# Fitting a minibinder to a BON domain-containing protein

A surface that mixes oily and polar side chains poses two demands at once: a binder must shield the oily groups from water without stranding the polar ones. The site here, on a BON domain-containing protein from Comamonadaceae, is such a surface. It is mostly helical, with tryptophan, leucine and valine set among serine, glutamine and histidine.

Target sequence: MRLKSTVFLLLLIPAANLFAQEDLLNPFGDPFVQLSSGLPGCPVPSEPVYSRAQFQSLAHERSQRGVSCWLAGRCRLPNAYLYDREIVPRVKLAINASGQFGDTSLWALGERRFVWLKGCVSSDEQARRLEQLVRGLDDVEGVYLELMTGTDGAAPYPIKR

Starting binder, 63 residues: QELEIEIYRKGNRLVAFVKYGKSIFILIILKKIGNYYEILGITPYSKESFEKLKEIAKENWEQ

Folding the sequences together gives this model.
Amino acid sequence: MRLKSTVFLLLLIPAANLFAQEDLLNPFGDPFVQLSSGLPGCPVPSEPVYSRAQFQSLAHERSQRGVSCWLAGRCRLPNAYLYDREIVPRVKLAINASGQFGDTSLWALGERRFVWLKGCVSSDEQARRLEQLVRGLDDVEGVYLELMTGTDGAAPYPIKR
Amino acid sequence: QELEIEIYRKGNRLVAFVKYGKSIFILIILKKIGNYYEILGITPYSKESFEKLKEIAKENWEQ
């Protein structure tokens, strides 16, 4: 009889740990778009994933980033993340207008004036040309590359499930 | 509780400094588009930060 009570307590502890918090897919709505689709079989990147705790802890910081700069007349937009909905369409237009990336499969994510470029390129030289082009666009603070050459091997980014 | 709203304008932008009671301080940032407004942000602040931002608005914006 005494062993049955101990077993019930141990079973409840593992069951409580199974109720982990649900992850949120791109809860801030950061712009994420496909730029090109010329390399079939390129793994599709996941949108950004946050735990609920991360989302809650970042929400206020993101909502206030750059307000004092804007009120003082030093910044064009009242929030640094508002630039991204202008930047990412500009990246897509520039890539398409260049005519140089038809043999790529690329995605762009905008976050606080940084552009994350993800996907597959045909060569390392093409990756350098891509970075140079995007880095030169208005309002872009920086560029991060998560690229692979070809479509074989492990993607350098989380893959959409 | 007492609700106080001060609005500052610059071009097609509005910023509303909203104070509710002694402990709630909010900025609402709006963009005027024709006959309607787009909300660009709603952000709570500490009393200290709220007053600092209002001084910047007084120097650079029209009430």

All structures and binding outcomes here are predictions, with no experiment behind them. Each step makes one or two substitutions in the baseline, meaning the best design so far, and is judged against it.

## Step 1: Lys10 to Arg

Binder Lys10, on the first strand, only grazes target Gly73. In the Arg10 variant, predicted recognition of the target is about equal to that of the baseline. Arginine donates a hydrogen bond to the backbone of target Trp70, but a bond at the rim may do little more than replace one to water. Lys10 stays.

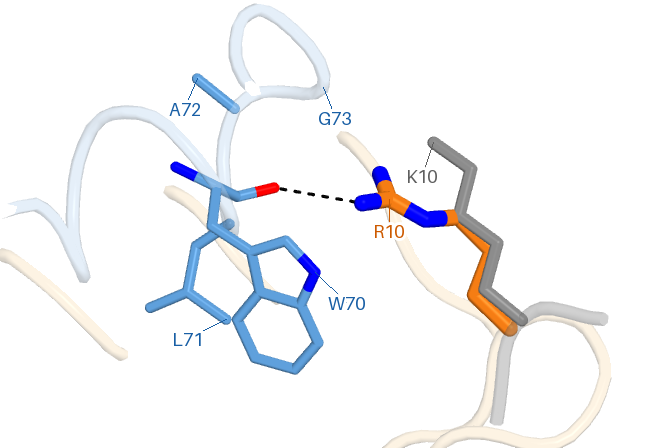
Lys10 to Arg near target Trp70, Leu71, Ala72 and Gly73, with the old side chain gray, the new one orange and target residues blue. Throughout, dashed lines are the polar contacts of just the one model drawn; only those that persist from model to model count as bonds in the text.

## Step 2: Tyr45 to Lys

Binder Tyr45 sits in a loop and rests against target Gln64. With lysine there, the modelled hold on the target loosens sharply, and no reliable bound arrangement emerges. A flexible, charged chain is probably a poor substitute for the ring's broad nonpolar surface. Tyr45 stays.

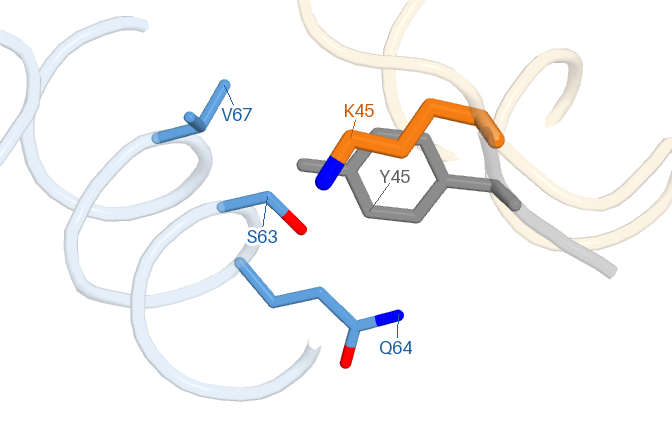
Tyr45 to Lys, with target Ser63, Gln64 and Val67.

## Step 3: Val15 to Tyr and Leu53 to Glu

Binder Val15, on the second strand, brushes target Trp70 and Leu71, while Leu53, in the helix, packs against target Ser68 and Leu71. The prediction classifies this mutant as strongly affinity-reducing. It has no dependable placement on the target. Tyrosine may crowd the site, or glutamate may bring charge too near an oily patch, and the pair is discarded.

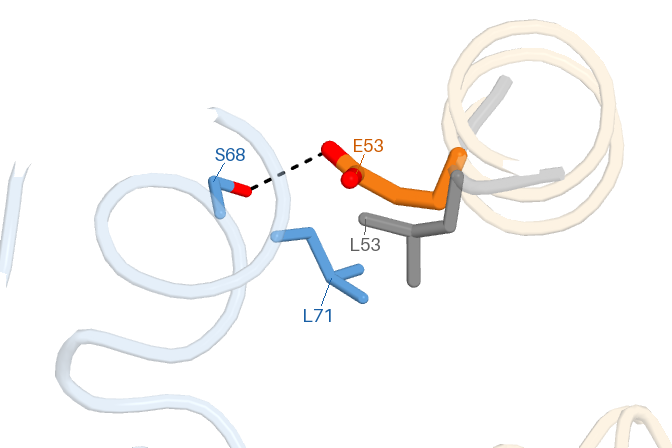
Leu53 to Glu, with target Ser68 and Leu71.

## Step 4: Phe17 to His and Glu38 to Asp

Binder Phe17, on the second strand, lightly touches target Leu71. Glu38, on the fourth, has no lasting target contact in this baseline. Predicted recognition of the target is far poorer in the variant, and its position is uncertain. The few contacts involved do not explain so large a loss, though a polar histidine might disturb the binder's own packing. Neither substitution is kept.

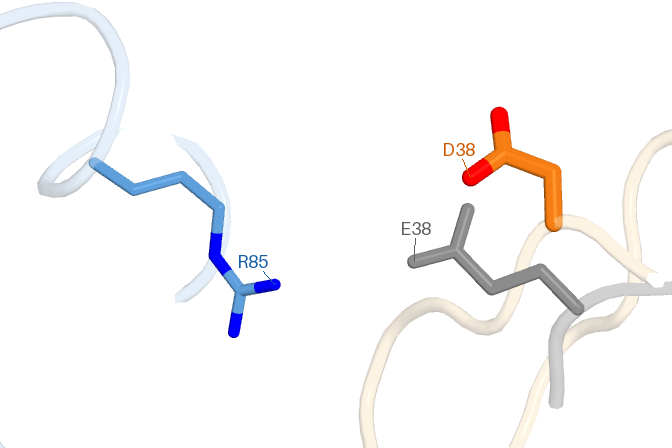
Glu38 to Asp, with target Arg85.

## Step 5: Pro44 to Gly and Leu53 to Trp

Binder Pro44, on the fourth strand, lies against target His60 and hydrogen-bonds to it through the backbone. Leu53 covers target Ser68 and Leu71. With these substitutions, the computed hold loosens.

Trp53 spreads across target Gln64, Val67, Ser68 and Leu71, and binder Tyr45 and Ile56 each gain a contact. However, Gly44 loses His60, binder Ile29 leaves target Val67, and both Ile29 and Leu40 leave target Pro78. The bulky ring may shift the binder, or glycine may slacken the strand. The baseline stands.

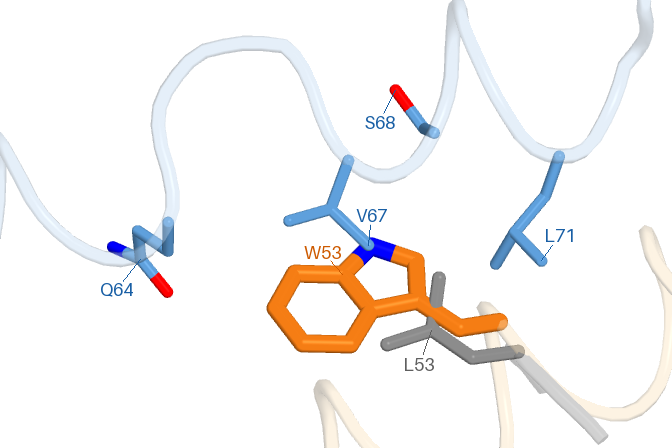
Leu53 to Trp, with target Gln64, Val67, Ser68 and Leu71.

## Step 6: Val15 to Leu and Ile56 to Lys

Binder Val15 skims target Trp70 and Leu71, and Ile56, in the helix, packs against target Leu71 and Ala72. This mutant is predicted to be strongly affinity-reducing, and no convincing complex forms. Lysine would put a charge against two nonpolar residues, although the larger leucine could also be at fault. Both are dropped.

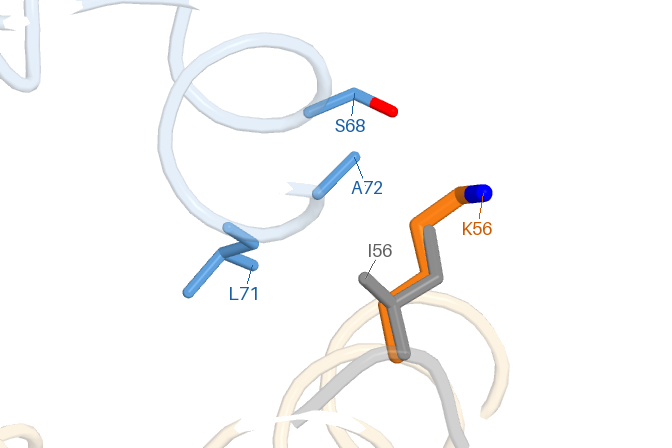
Ile56 to Lys, with target Ser68, Leu71 and Ala72.

## Step 7: Ile29 to Tyr and Thr43 to Tyr

Binder Ile29, on the third strand, contacts target Val67, Trp70 and Pro78. Thr43, on the fourth, sits against target Ser63 and Gln64 and hydrogen-bonds to the Ser63 backbone. In the double tyrosine variant, predicted recognition is poorer than in the baseline, and the binder cannot be placed with confidence. Either ring may be too large for a space that suits a compact, branched side chain. The pair is set aside.

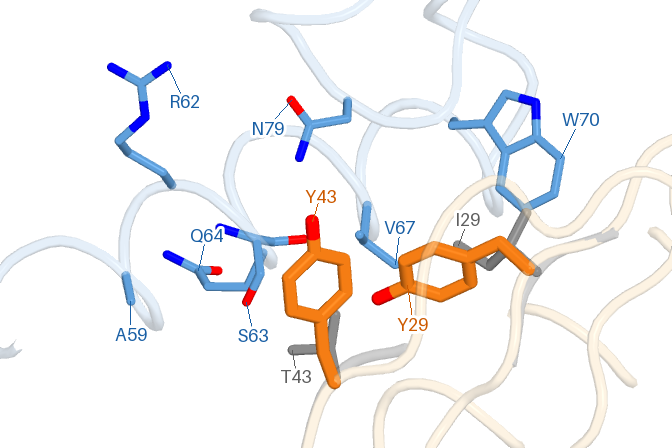
Ile29 to Tyr and Thr43 to Tyr, overlaid on the earlier design's pose, with target residues including Ser63, Gln64, Val67 and Trp70.

## Step 8: Tyr45 to Ile

Binder Tyr45 leans on target Gln64 from its loop. With isoleucine, the predicted hold is essentially unchanged. Ile45 keeps that contact, while gains and losses elsewhere seem to balance: binder Leu27 and Leu53, for example, meet target Val67 as Ile29 leaves it. Taken with the lysine result, this suggests that nonpolar surface matters more here than an aromatic ring. The baseline retains Tyr45.

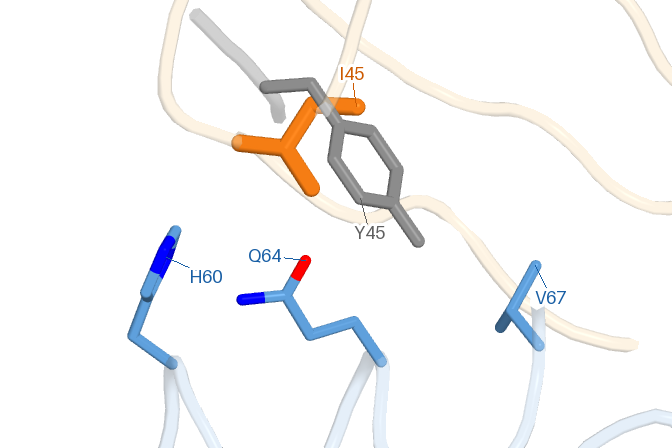
Tyr45 to Ile, with target His60, Gln64 and Val67.

## Step 9: Glu55 to Lys and Trp61 to Phe

Binder Glu55, in the helix, makes no steady target contact. Trp61, in the final loop, packs against target Trp70 and Leu71 and hydrogen-bonds to the Leu71 backbone. The mutant's predicted classification is affinity-enhancing.

Phe61 keeps both packing partners without the hydrogen bond, and Lys55 remains clear of the target. The smaller ring may seat more easily, or the charge reversal may act indirectly; the contacts do not settle which. Both enter the baseline.

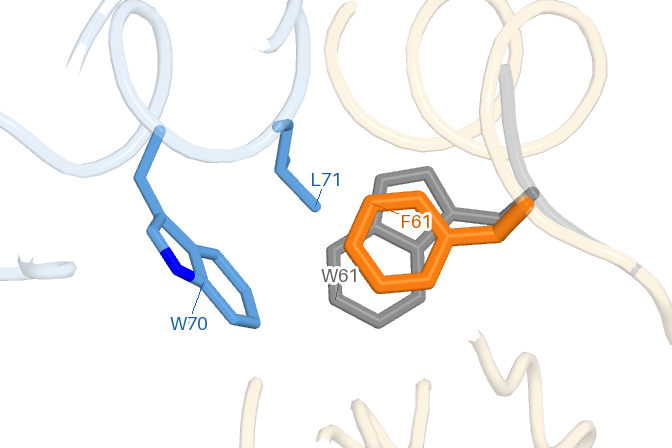
Trp61 to Phe, with target Trp70 and Leu71 and the old binder overlaid on the new pose.

## Step 10: Arg13 to Ile and Leu27 to Phe

Binder Arg13, on the second strand, lies against target Trp70. Leu27, on the third, only just reaches target Val67 and Leu71. Modelled recognition is poorer in this variant than in the baseline.

Ile13 still meets Trp70, and Phe27 packs against Val67 and Leu71. Binder Leu53 also gains Val67, but Ile29 loses it, and Leu40 loses target Pro78. The added ring may displace its neighbours, or isoleucine may cover Trp70 less well than arginine's flat end. Neither is kept.

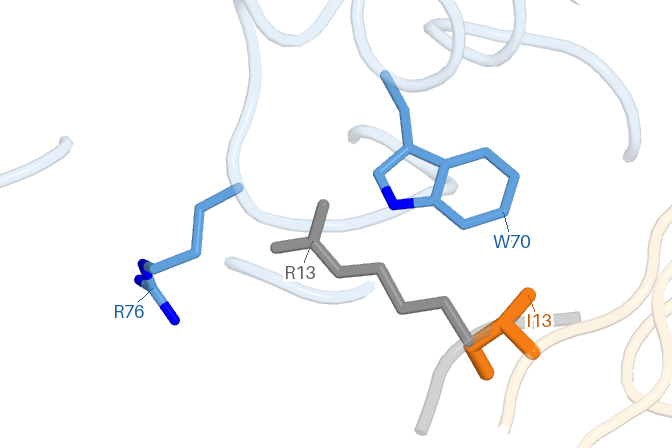
Arg13 to Ile, with target Trp70 and Arg76.

## Step 11: Leu27 to Ile and Phe61 to Trp

Binder Leu27 makes glancing contact with target Val67 and Leu71, and Phe61 rests on target Trp70 and Leu71. With this pair, the predicted hold loosens.

Trp61 restores the hydrogen bond to the Leu71 backbone, but Ile27 has no steady target contact and binder Thr43 stops packing against target Gln64. The result fits a preference for phenylalanine at position 61, though Ile27 could equally explain it. The baseline is unchanged.

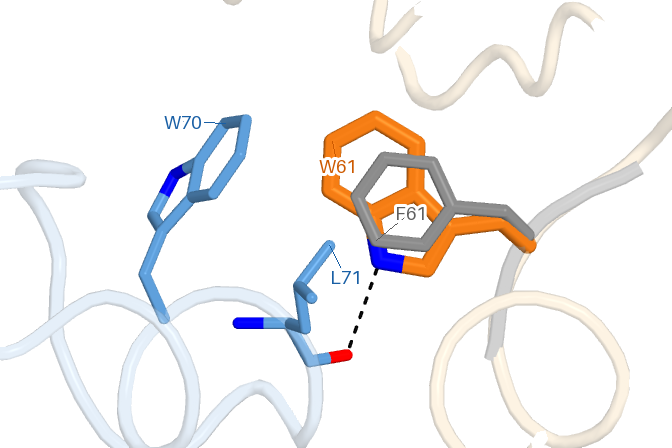
Phe61 to Trp, with target Trp70 and Leu71.

## Step 12: Glu38 to Arg

In the current baseline, binder Glu38 forms a salt bridge with target Arg85. The mutant is classified as roughly affinity-neutral in the prediction. Arg38 has no steady target contact, so the bridge appears dispensable, perhaps because water screens charges at this edge. Glu38 stays.

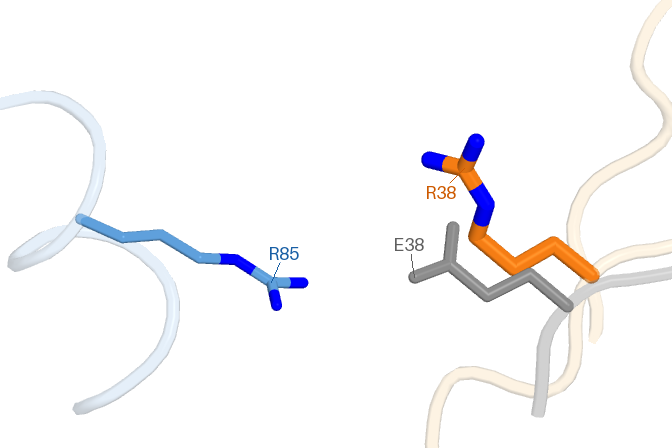
Glu38 to Arg, with target Arg85.

## Step 13: Thr43 to Tyr and Ala57 to Ile

Binder Thr43 now packs against target His60, Ser63 and Gln64 and hydrogen-bonds to both the side chain and backbone of Ser63. Ala57, in the helix, grazes target Leu71. Predicted recognition is much poorer in the variant, which finds no reliable position on the target. Both substitutions add bulk. Tyr43 has now appeared in two losing pairs, which makes crowding there plausible without proving it. Both are rejected.

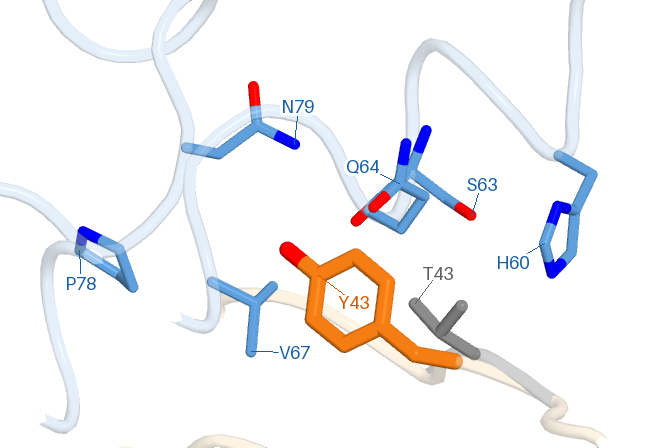
Thr43 to Tyr, overlaid on the earlier design's pose, with target His60, Ser63, Gln64, Val67, Pro78 and Asn79.

## Step 14: Pro44 to Tyr

Binder Pro44 touches target His60 and makes a backbone hydrogen bond to it. With tyrosine, the modelled hold tightens. Tyr44 preserves both interactions, and the gain comes despite the loss of the bridge between binder Glu38 and target Arg85. Tyrosine suits a strand better than proline does and offers histidine an aromatic face, either of which might help. Tyr44 joins the baseline.

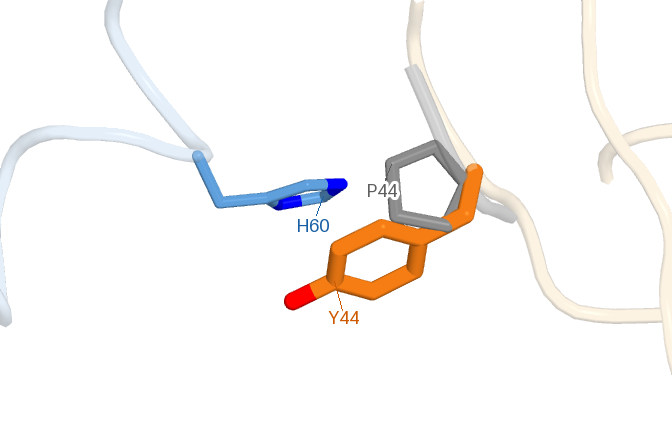
Pro44 to Tyr, with target His60.

## Step 15: Arg13 to Tyr and Thr43 to Ile

Binder Arg13 rests on target Trp70. Thr43 contacts target His60 and Gln64 and hydrogen-bonds to the target's Ser63 backbone. This mutant is predicted to be affinity-enhancing.

Tyr13 spans target Trp70 and Pro78, while Ile43 packs against Ser63 and Gln64 without the hydrogen bond. The bridge from binder Glu38 to target Arg85 returns, and Tyr44 no longer packs against His60. Broader nonpolar coverage is a likely reason for the gain, but neither substitution can be credited alone. Both are carried forward.

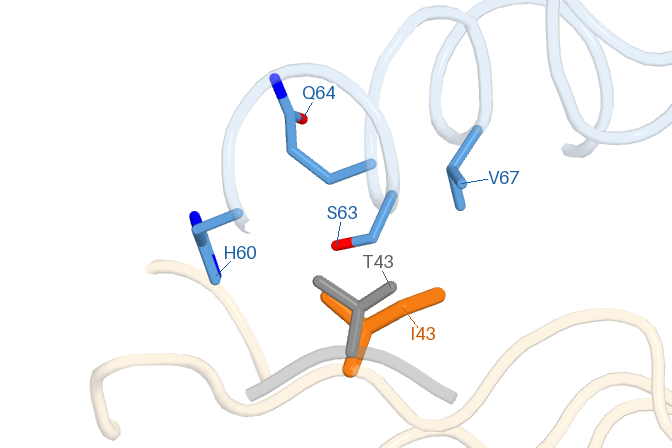
Thr43 to Ile, with target His60, Ser63, Gln64 and Val67.

## Step 16: Ser46 to Asp and Leu53 to Glu

Binder Ser46, in a loop, has no lasting target contact, whereas Leu53 packs against target Ser68 and Leu71. In this variant, predicted recognition is poorer than in the baseline.

Asp46 also stays off the target. Glu53 keeps both contacts and adds a hydrogen bond to Ser68, while binder Ile43 loses target Ser63. The new bond may not repay the cost of holding a carboxylate beside Leu71, though Asp46 could contribute. Neither is adopted.

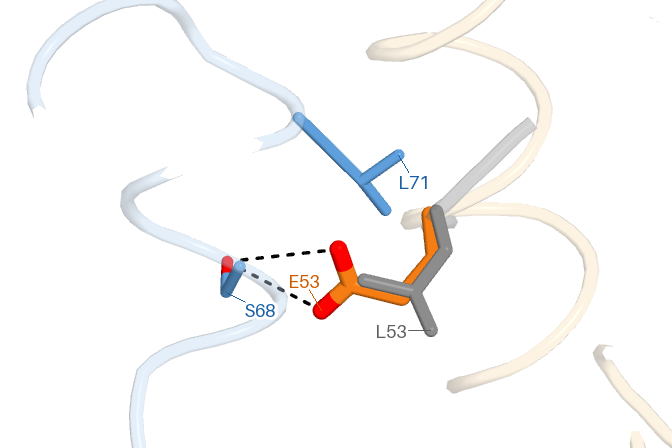
Leu53 to Glu, with target Ser68 and Leu71.

## What the target asks of a binder

The best design is the baseline from step 15, carrying Tyr13, Ile43, Tyr44, Lys55 and Phe61. It is predicted to bind far better than the start, with a confidently modelled interface.

Final binder: QELEIEIYRKGNYLVAFVKYGKSIFILIILKKIGNYYEILGIIYYSKESFEKLKKIAKENFEQ

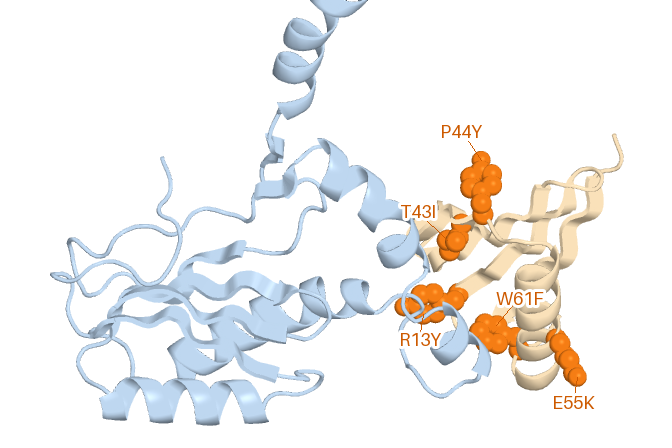
The whole final complex, with the target pale blue, the binder pale orange and side chains that differ from the start as orange spheres.

The predictions favor a nonpolar cover over target Val67, Trp70, Leu71, Ala72 and Pro78. Aromatic rings at binder positions 13 and 61 meet Trp70, and aliphatic side chains at 15, 29, 53 and 56 complete the cover. Binder Leu40 reaches target Leu82, and Asn60 hydrogen-bonds to the target's Leu71 backbone.

Along target His60, Ser63 and Gln64, the predictions favor a compact branched residue at binder position 43, tyrosine at 44 with its backbone bond to His60, and a nonpolar side chain, aromatic or aliphatic, at 45. Position 44 provides the only gain traced to a single substitution. Extra hydrogen bonds and the salt bridge to target Arg85 seem to count for less than a close fit.

The clearest thing to avoid is lysine at binder position 45. On the less certain evidence of paired substitutions, the predictions also disfavor charge at 53 or 56, glycine at 44, and added bulk at 15, 27, 29, 53 or 57, as well as a large ring at 43.